Side-chain changes in a minibinder designed against a DUF985 protein

The target is a DUF985 domain-containing protein from Fodinibius.

Target sequence: MDDVEQIIDRLDLSPHPEGGYYRETYKSEQQVKLLDGMERSAGTGIYFLLTEGVLSDWHRVQWDELWHFYASDTLILEVVDRDGELKKLKLGNDFTDDVEFQRLVPGYCCQRAYTTGSYSLVGCTVSPGFEFEDFEMISSEDLAREYPGIAAKILSNPI

Starting binder sequence: MKIKKLIIRIDGKELIVEAPDNEELRKKTFIESLKFMKELGLSPDLINEFITIIFRFLYEVRKAGRKGPNHLEVEAEGYTLELEAELVEQ

Structure prediction before any mutation:
């Protein structure tokens, strides 16, 4: 059993619709009411694993998402920011570059991610708590039409 | 292994997902199954649970191939989820 298969088995991870593997480890029992009257859990957290050759494909979440680096290879997190510019953010424990342990993706910003090596193990926390109705997968073609100035970067396969 | 077709039944209502490859199947399955379950009025928690089950099923079918399971049935919150997969001959 290789390291990836051992991690999936030991952490009881399931395939995520976006790509990669996850398990929800935390969903707050506290409820919050948003300004429009909608109710959500106060927060959720998952393990998230990306393996070699696998993308977390272009997607967005209505709420803020914080990525937390746990182990192994540096992860690249690409975000289309609120100005419509593509940012490449590094998560890892290599302090010789602009690598961070944590990265924030603001609500509704489109994102994708991939490992730079064999695998990257991270956590993702969403506040207020995540539900799949808050989550949208977006094709590269549709996203490129929305952001024509960075279309070539959006359409390029980074792995 | 390549999955030709995924059939999702919830309380007798049916969604059929077909795609040219496993990557497109994964994306299409999420989009269509989420829409299907929302239209049926499933709670957000049950939707999350069923999505996890669906994607674990697709993974297990692809991994095990013809020797593995190609059908699954579970019950939750008074709903019955039934999954059936057909593999491509190669």
């Amino acid at each position: 059993m290789d390291d990836v298969e051992q991690i999936i088995d030991r952490l009881d991870l399931s395939p995520h619709p976006e790509g990669g593997y996850y398990r929800e480890t935390y969903k707050s029992e506290q409820q919050v009411k948003l300004l429009d009257g909608m109710e959500r859990s106060a927060g959720t957290g998952i393990y998230f694993l990306l393996t070699e050759g696998v993308l977390s494909d272009w997607h967005r979440v209505q709420w803020d998402e914080l990525w937390h680096f746990y182990a192994s290879d540096t992860l690249i997190l690409e975000v289309v920011d609120r100005d419509g510019e593509l940012k490449k953010l590094k998560l890892g424990n290599d302090f010789t570059d602009d690598v961070e342990f944590q990265r924030l993706v603001p609500g509704y910003c489109c994102q994708r991610a991939y490992t730079t090596g064999s695998y990257s193990l991270v956590g993702c926390t969403v506040s207020p708590g995540f539900e799949f109705e808050d989550f949208e997968m977006i094709s590269s073609e549709d996203l490129a039409r929305e952001y024509p100035g960075i279309a070539a970067k959006i359409l390029s396969n980074p792995i | 292994m390549k999955i030709k077709k995924l059939i999702i039944r919830i309380d007798g209502k049916e969604l059929i997902v077909e795609a040219p490859d496993n990557e497109e199947l994964r994306k299409k399955t999420f989009i269509e199954s989420l829409k299907f379950m929302k239209e049926l009025g499933l709670s957000p928690d049950l939707i999350n649970e069923f999505i996890t089950i669906i994607f674990r099923f697709l993974y297990e079918v692809r991994k095990a191939g013809r020797k593995g399971p190609n059908h699954l049935e579970v019950e939750a919150e008074g709903y019955t989820l039934e999954l059936e997969a057909e593999l491509v001959e190669q």

All structures and binding effects here are model predictions, and experiments might show otherwise.

1. With Asp45→Trp + Ile51→Met + Thr52→Trp + Arg56→His, the binder ranks far lower than the starting design, which remains the parent sequence. In the parent, Asp45 and Arg56 form salt bridges with target Lys27 and Asp12, Thr52 hydrogen-bonds to target Tyr22, and Ile51 rests against target Pro17 and Phe132. The variant cannot be placed reliably on the target. Losing two charge pairs while adding two bulky rings is a plausible cause.

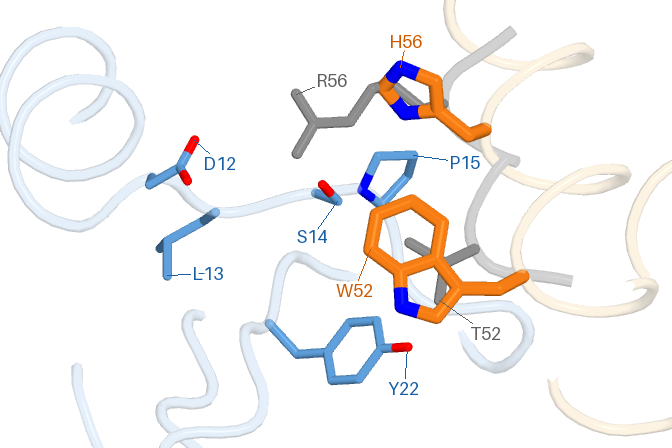
Arg56→His and Thr52→Trp near target Asp12, Ser14 and Tyr22, with old side chains gray, new ones orange and target residues blue. Here and below, any dashes link polar atoms that lie close in one sampled model; the text goes by what most predictions agree on, which may be fewer bonds.

2. Predicted affinity is far lower for Leu34→Lys + Asn48→Leu + Thr52→Phe + Arg56→Val. The last three changes remove side chains that hydrogen-bond to the target's Phe132 backbone, Tyr22 and Ser14, while the first puts a charge where leucine met Phe132. No dependable binding geometry emerges, so the importance of these contacts is only inferred.

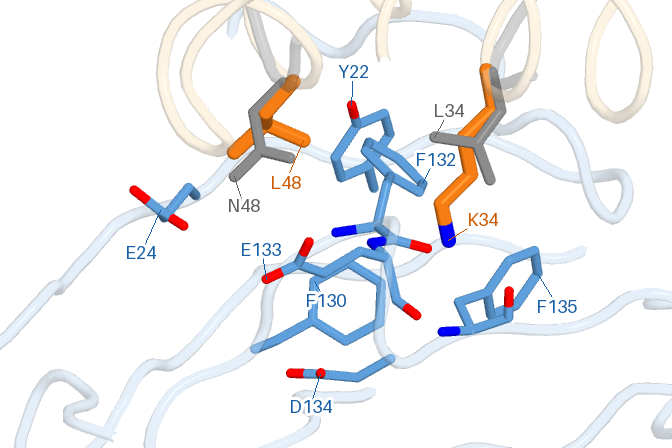
Asn48→Leu and Leu34→Lys, overlaid on the parent's pose, near target Tyr22, Phe132 and Glu133.

3. The pair Arg26→Glu + Ile51→Val ranks lower. Binder Arg26 hydrogen-bonds to the backbone of target Pro17 and Glu18 and pairs with target Asp57. Glutamate makes no lasting contact, and the neighbouring binder Lys27 also loses its salt bridge to Asp57. Since Val51 keeps both of isoleucine's packing partners, reversing the charge beside an acidic target residue is the likelier cause.

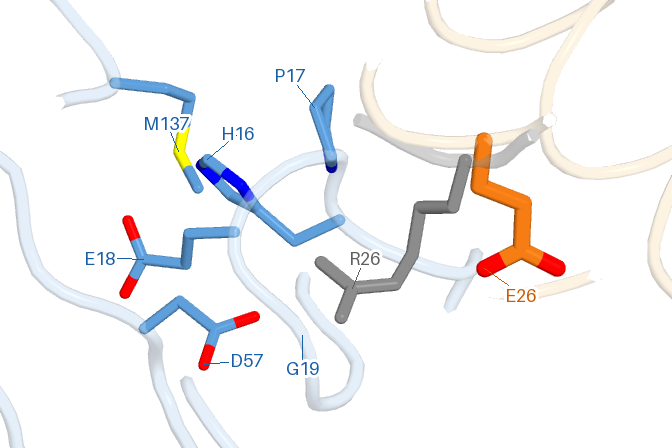
Arg26→Glu with target Pro17, Glu18 and Asp57.

4. Phe57→His + His71→Thr leaves predicted affinity about the same, and the parent sequence is kept. These positions lie in the binder's second helix and third strand, and neither engages the target consistently before or after the change.

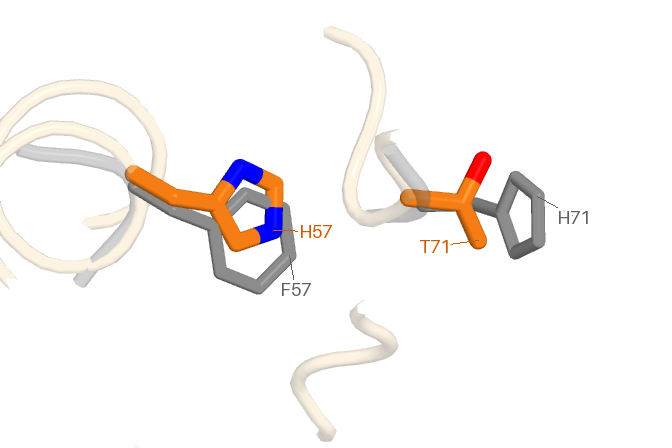
Phe57→His and His71→Thr, with no target residue near enough to be drawn.

5. The variant Arg26→Asp + Phe30→Ile + Leu34→His + Tyr59→Phe ranks far lower. On the parent's first helix, Phe30 sits against a nonpolar patch formed by target Pro17, Phe132, Phe135 and Met137. Isoleucine may cover that patch poorly, and aspartate cannot replace arginine's salt bridge to target Asp57. The modelled complex is too uncertain to separate these effects from those of the other two changes.

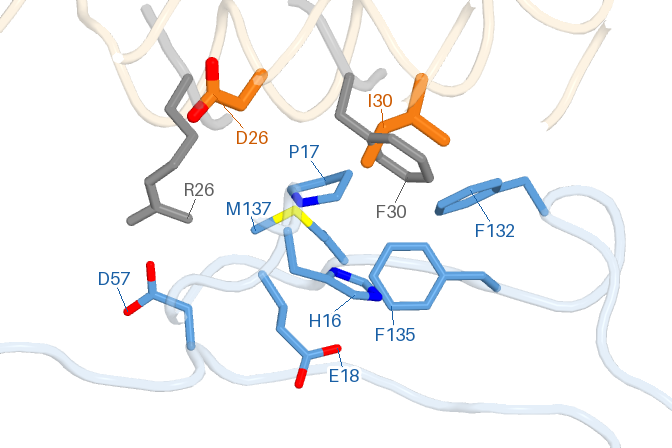
Phe30→Ile and Arg26→Asp among target Pro17, Asp57, Phe132, Phe135 and Met137.

6. For Lys27→Met + Pro44→Asp + Asn48→His + Arg56→Val, predicted affinity is lower. Met27 trades the salt bridge with target Asp57 for packing along target Met137, Ile138 and Ser139. Asp44 brings a negative charge close to target Glu131 and Glu133, His48 hydrogen-bonds to target Tyr22 instead of the Phe132 backbone, and Val56 only grazes target Ser14 and Pro15. Charge repulsion and lost polar contacts may both contribute.

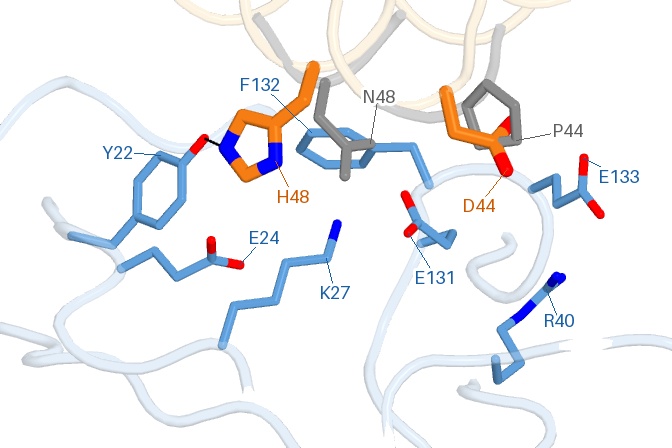
Asn48→His and Pro44→Asp beside target Tyr22, Glu131, Phe132 and Glu133.

7. Combining Arg26→Met + Asn48→Ile + Ile51→Met + Tyr59→Phe gives a far lower rank. Nonpolar side chains at binder positions 26 and 48 cannot reproduce the parent's hydrogen bonds to the target backbone at Pro17, Glu18 and Phe132. Those bonds may help orient the two helices, although the variant yields no trustworthy complex in which to check this.

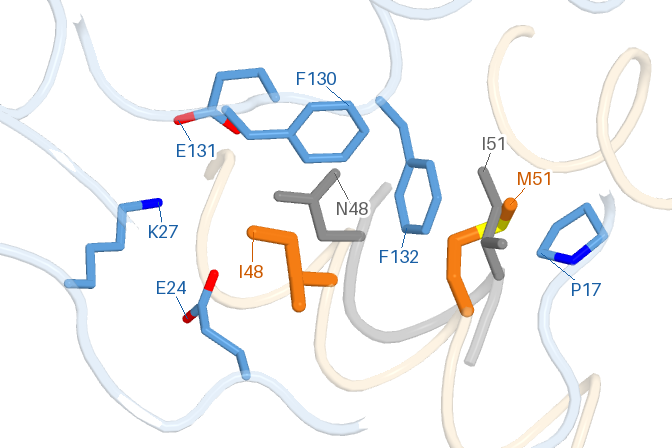
Asn48→Ile and Ile51→Met near target Pro17, Glu131 and Phe132.

8. With Lys27→Arg + Asn48→Asp + Ile53→Pro + Tyr59→His, the binder ranks higher and becomes the parent sequence. Arg27 lies along target Met137 and Ser139, whereas lysine paired with target Asp57. Asp48 retains the packing and backbone hydrogen bond at target Phe132, His59 still meets target Pro15 and Tyr21, and position 53 has no persistent target contact. Binder Arg56 loses its salt bridge to target Asp12, and binder Pro44 its packing against target Glu131. The new contacts of Arg27 may explain the gain, but the trial isolates none of the four changes.

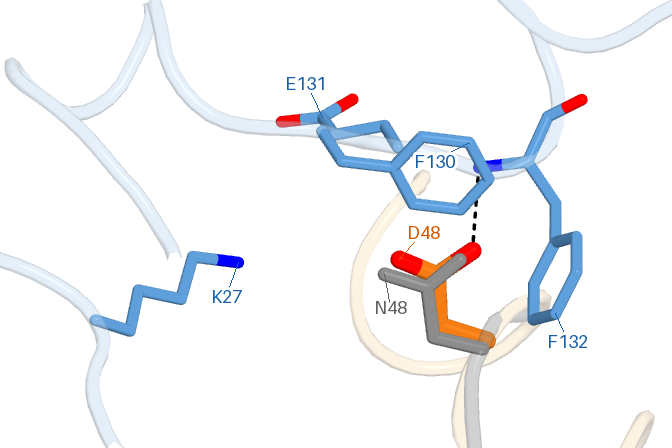
Asn48→Asp with target Lys27, Glu131 and Phe132.

9. Ile31→Thr + Leu58→Met has higher predicted affinity, and both changes join the parent sequence. Position 31 only brushes target Met137 before and after, and position 58 makes no stable target contact, so direct contacts do not explain the result. Elsewhere, binder Glu23 and Arg27 gain packing against target Asp57 and Ile138, respectively, while binder Arg26 loses its packing with target Pro17 and its bond to the Glu18 backbone. The first helix may have settled slightly differently.

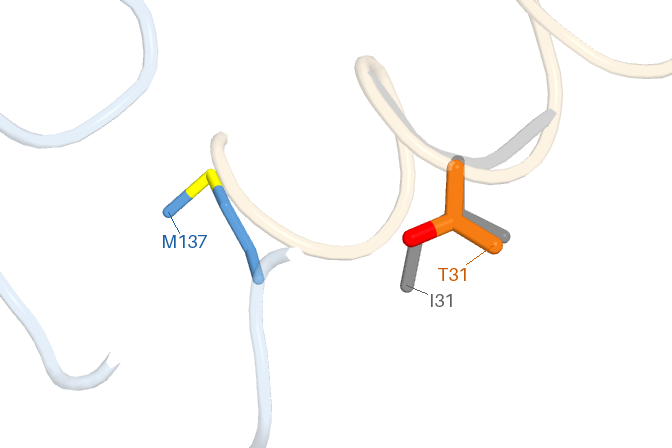
Ile31→Thr beside target Met137.

10. The set Phe30→Trp + Leu34→Val + Asp48→His + His59→Asn ranks far lower than this new parent. Tryptophan may be too large for the nonpolar patch that binder Phe30 occupies. The other changes replace side chains that contact the target at Glu133, at Phe132, and at Pro15 and Tyr21, respectively. With the variant's placement unresolved, no single cause can be assigned.

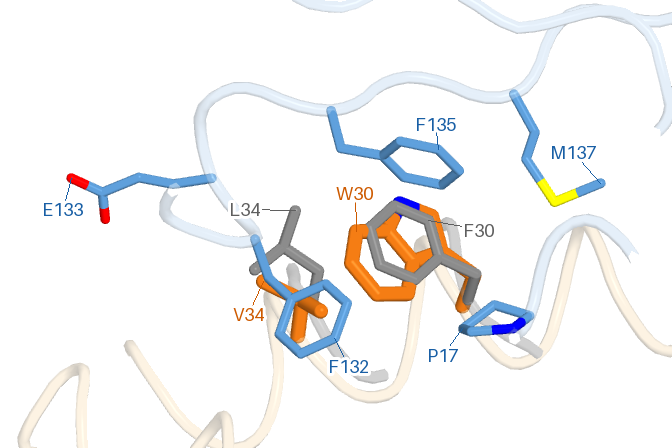
Phe30→Trp and Leu34→Val near target Pro17, Phe132, Glu133 and Phe135.

11. Predicted affinity is far lower after Arg27→Val + Phe30→Pro. Valine probably lacks arginine's reach along target Met137 to Ser139, while proline removes the aromatic ring from the nonpolar patch and may distort the first helix. Both readings rest on general chemistry, as no convincing bound arrangement is found.

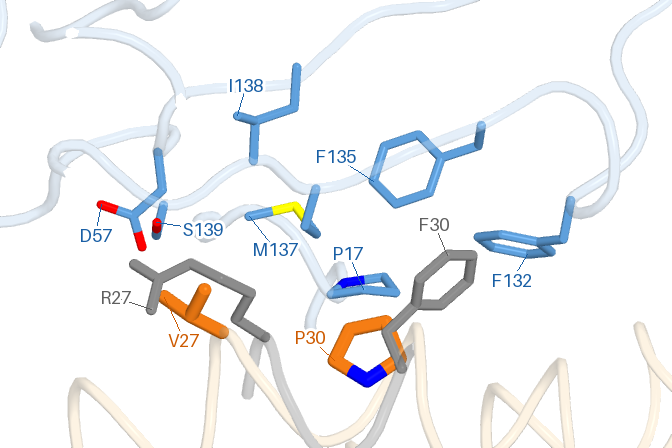
Phe30→Pro and Arg27→Val with target Pro17, Phe132, Met137, Ile138 and Ser139.

12. Lys38→Phe + Phe55→Tyr ranks lower. Phe38 presses against target Glu133, which lysine hardly reached, and Tyr55 adds target Pro15 to the existing Pro17 contact. Binder Arg26 recovers its earlier contacts, while binder Arg27 leaves target Ile138 and pairs with target Asp57, from which binder Glu23 withdraws. These contacts do not clearly explain the decline, and added packing evidently need not improve the rank.

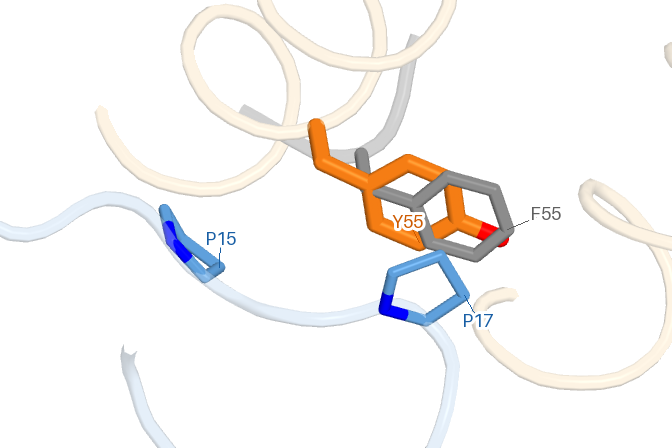
Phe55→Tyr beside target Pro15 and Pro17.

13. With Pro44→Asn + Thr52→His, the rank is essentially unchanged, and neither change is carried forward. Both positions make only glancing contact in the parent. Asn44 now hydrogen-bonds to target Glu131 and Glu133, His52 hydrogen-bonds to target Tyr22, and binder Lys38 gains a salt bridge to Glu133. These polar contacts may only repay the cost of displacing water.

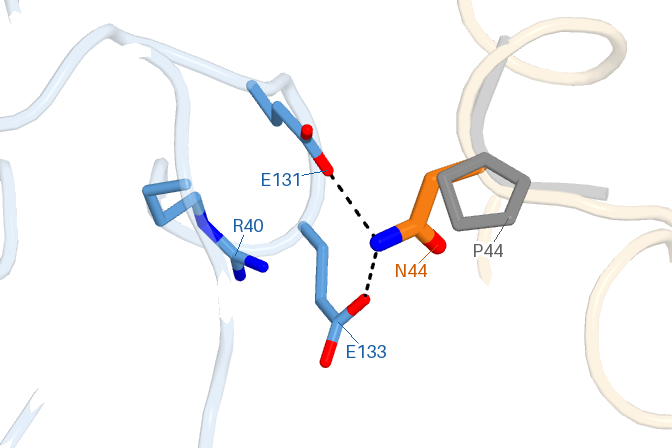
Pro44→Asn near target Arg40, Glu131 and Glu133.

14. Arg27→Lys + Ile51→Leu + Thr52→Glu + Pro69→Leu gives far lower predicted affinity. Binder Lys27 regains the salt bridge to target Asp57 but gives up target Ile138 and Ser139. Leu51 holds target Phe132 but loses Pro17, Glu52 hydrogen-bonds to target Ser14, and loop position 69 stays out of the interface. Binder Leu34 also parts from target Glu133. Reduced packing plausibly outweighs the contacts gained, though no one change can be blamed.

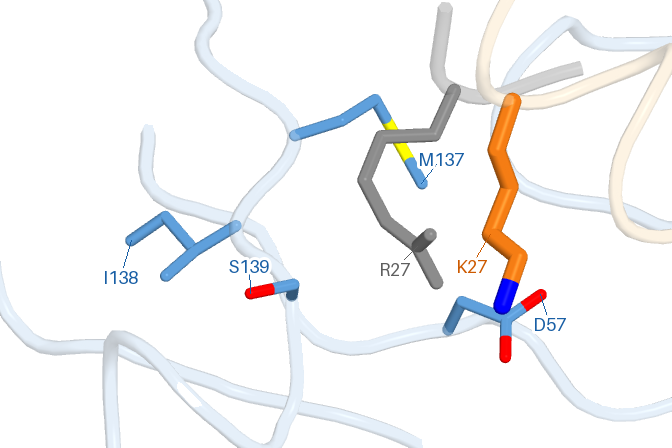
Arg27→Lys with target Asp57, Met137, Ile138 and Ser139.

15. The variant Phe30→Tyr + Pro44→Leu ranks far lower. Tyr30 keeps target Pro17, Phe135 and Met137 but loses Phe132, and Leu44 lies against target Glu133. Binder Arg27 shifts from target Ile138 and Ser139 to Asp57, while binder Asp48 comes near the like charge of target Glu131. The added hydroxyl may suit the nonpolar patch poorly, although replacing Pro44 could also matter.

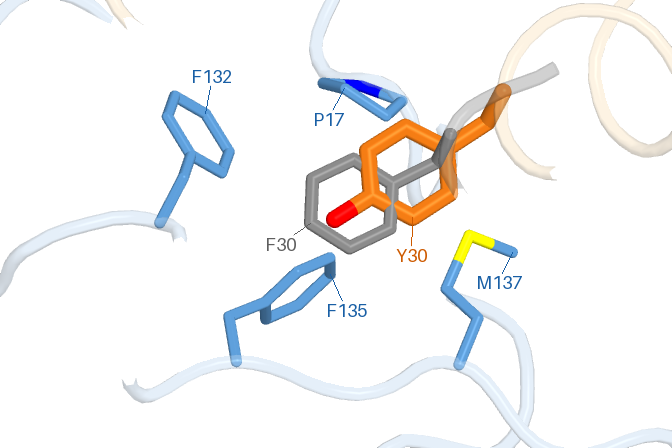
Phe30→Tyr among target Pro17, Phe132, Phe135 and Met137.

The best design comes from trial 9 and ranks far higher than the start, with a confidently modelled interface. It carries Lys27→Arg + Ile31→Thr + Asn48→Asp + Ile53→Pro + Leu58→Met + Tyr59→His.

Final binder sequence: MKIKKLIIRIDGKELIVEAPDNEELRRKTFTESLKFMKELGLSPDLIDEFITPIFRFMHEVRKAGRKGPNHLEVEAEGYTLELEAELVEQ

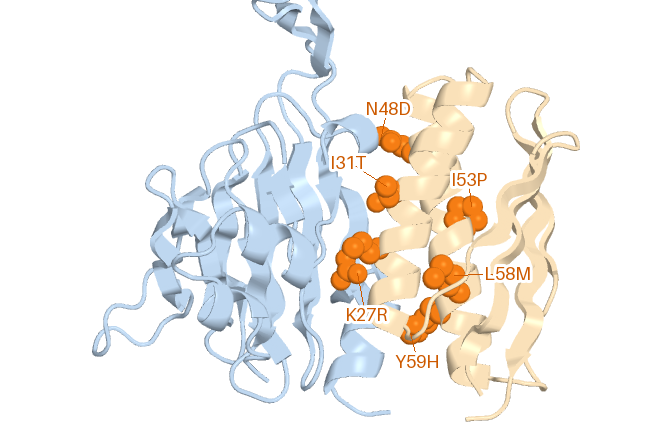
The final complex, with the target pale blue, the binder pale orange and side chains that differ from the start as orange spheres.

The predictions favor a binder whose two helices surround target Pro17 and Phe132 with well-fitted nonpolar side chains. Phe30 covers both residues along with Phe135 and Met137, Ile51 spans the pair, and Phe55 rests against Pro17. Around this core, they favor Arg26 for target Asp57 and the Pro17 backbone, and a long Arg27 along target Met137 to Ser139. A small polar residue at 48 (Asp or Asn) meets the target's Phe132 backbone, Arg56 hydrogen-bonds to target Ser14, and a ring at 59 (His or Tyr) lies against target Pro15 and Tyr21.

The predictions disfavor variants that replace binder Phe30 or Arg26, put a bulky or nonpolar residue at 48, or place an acid at 44 beside target Glu131 and Glu133. Extra hydrogen bonds at the rim bring no evident predicted gain. Because every trial combines changes, these preferences for single positions remain inferences.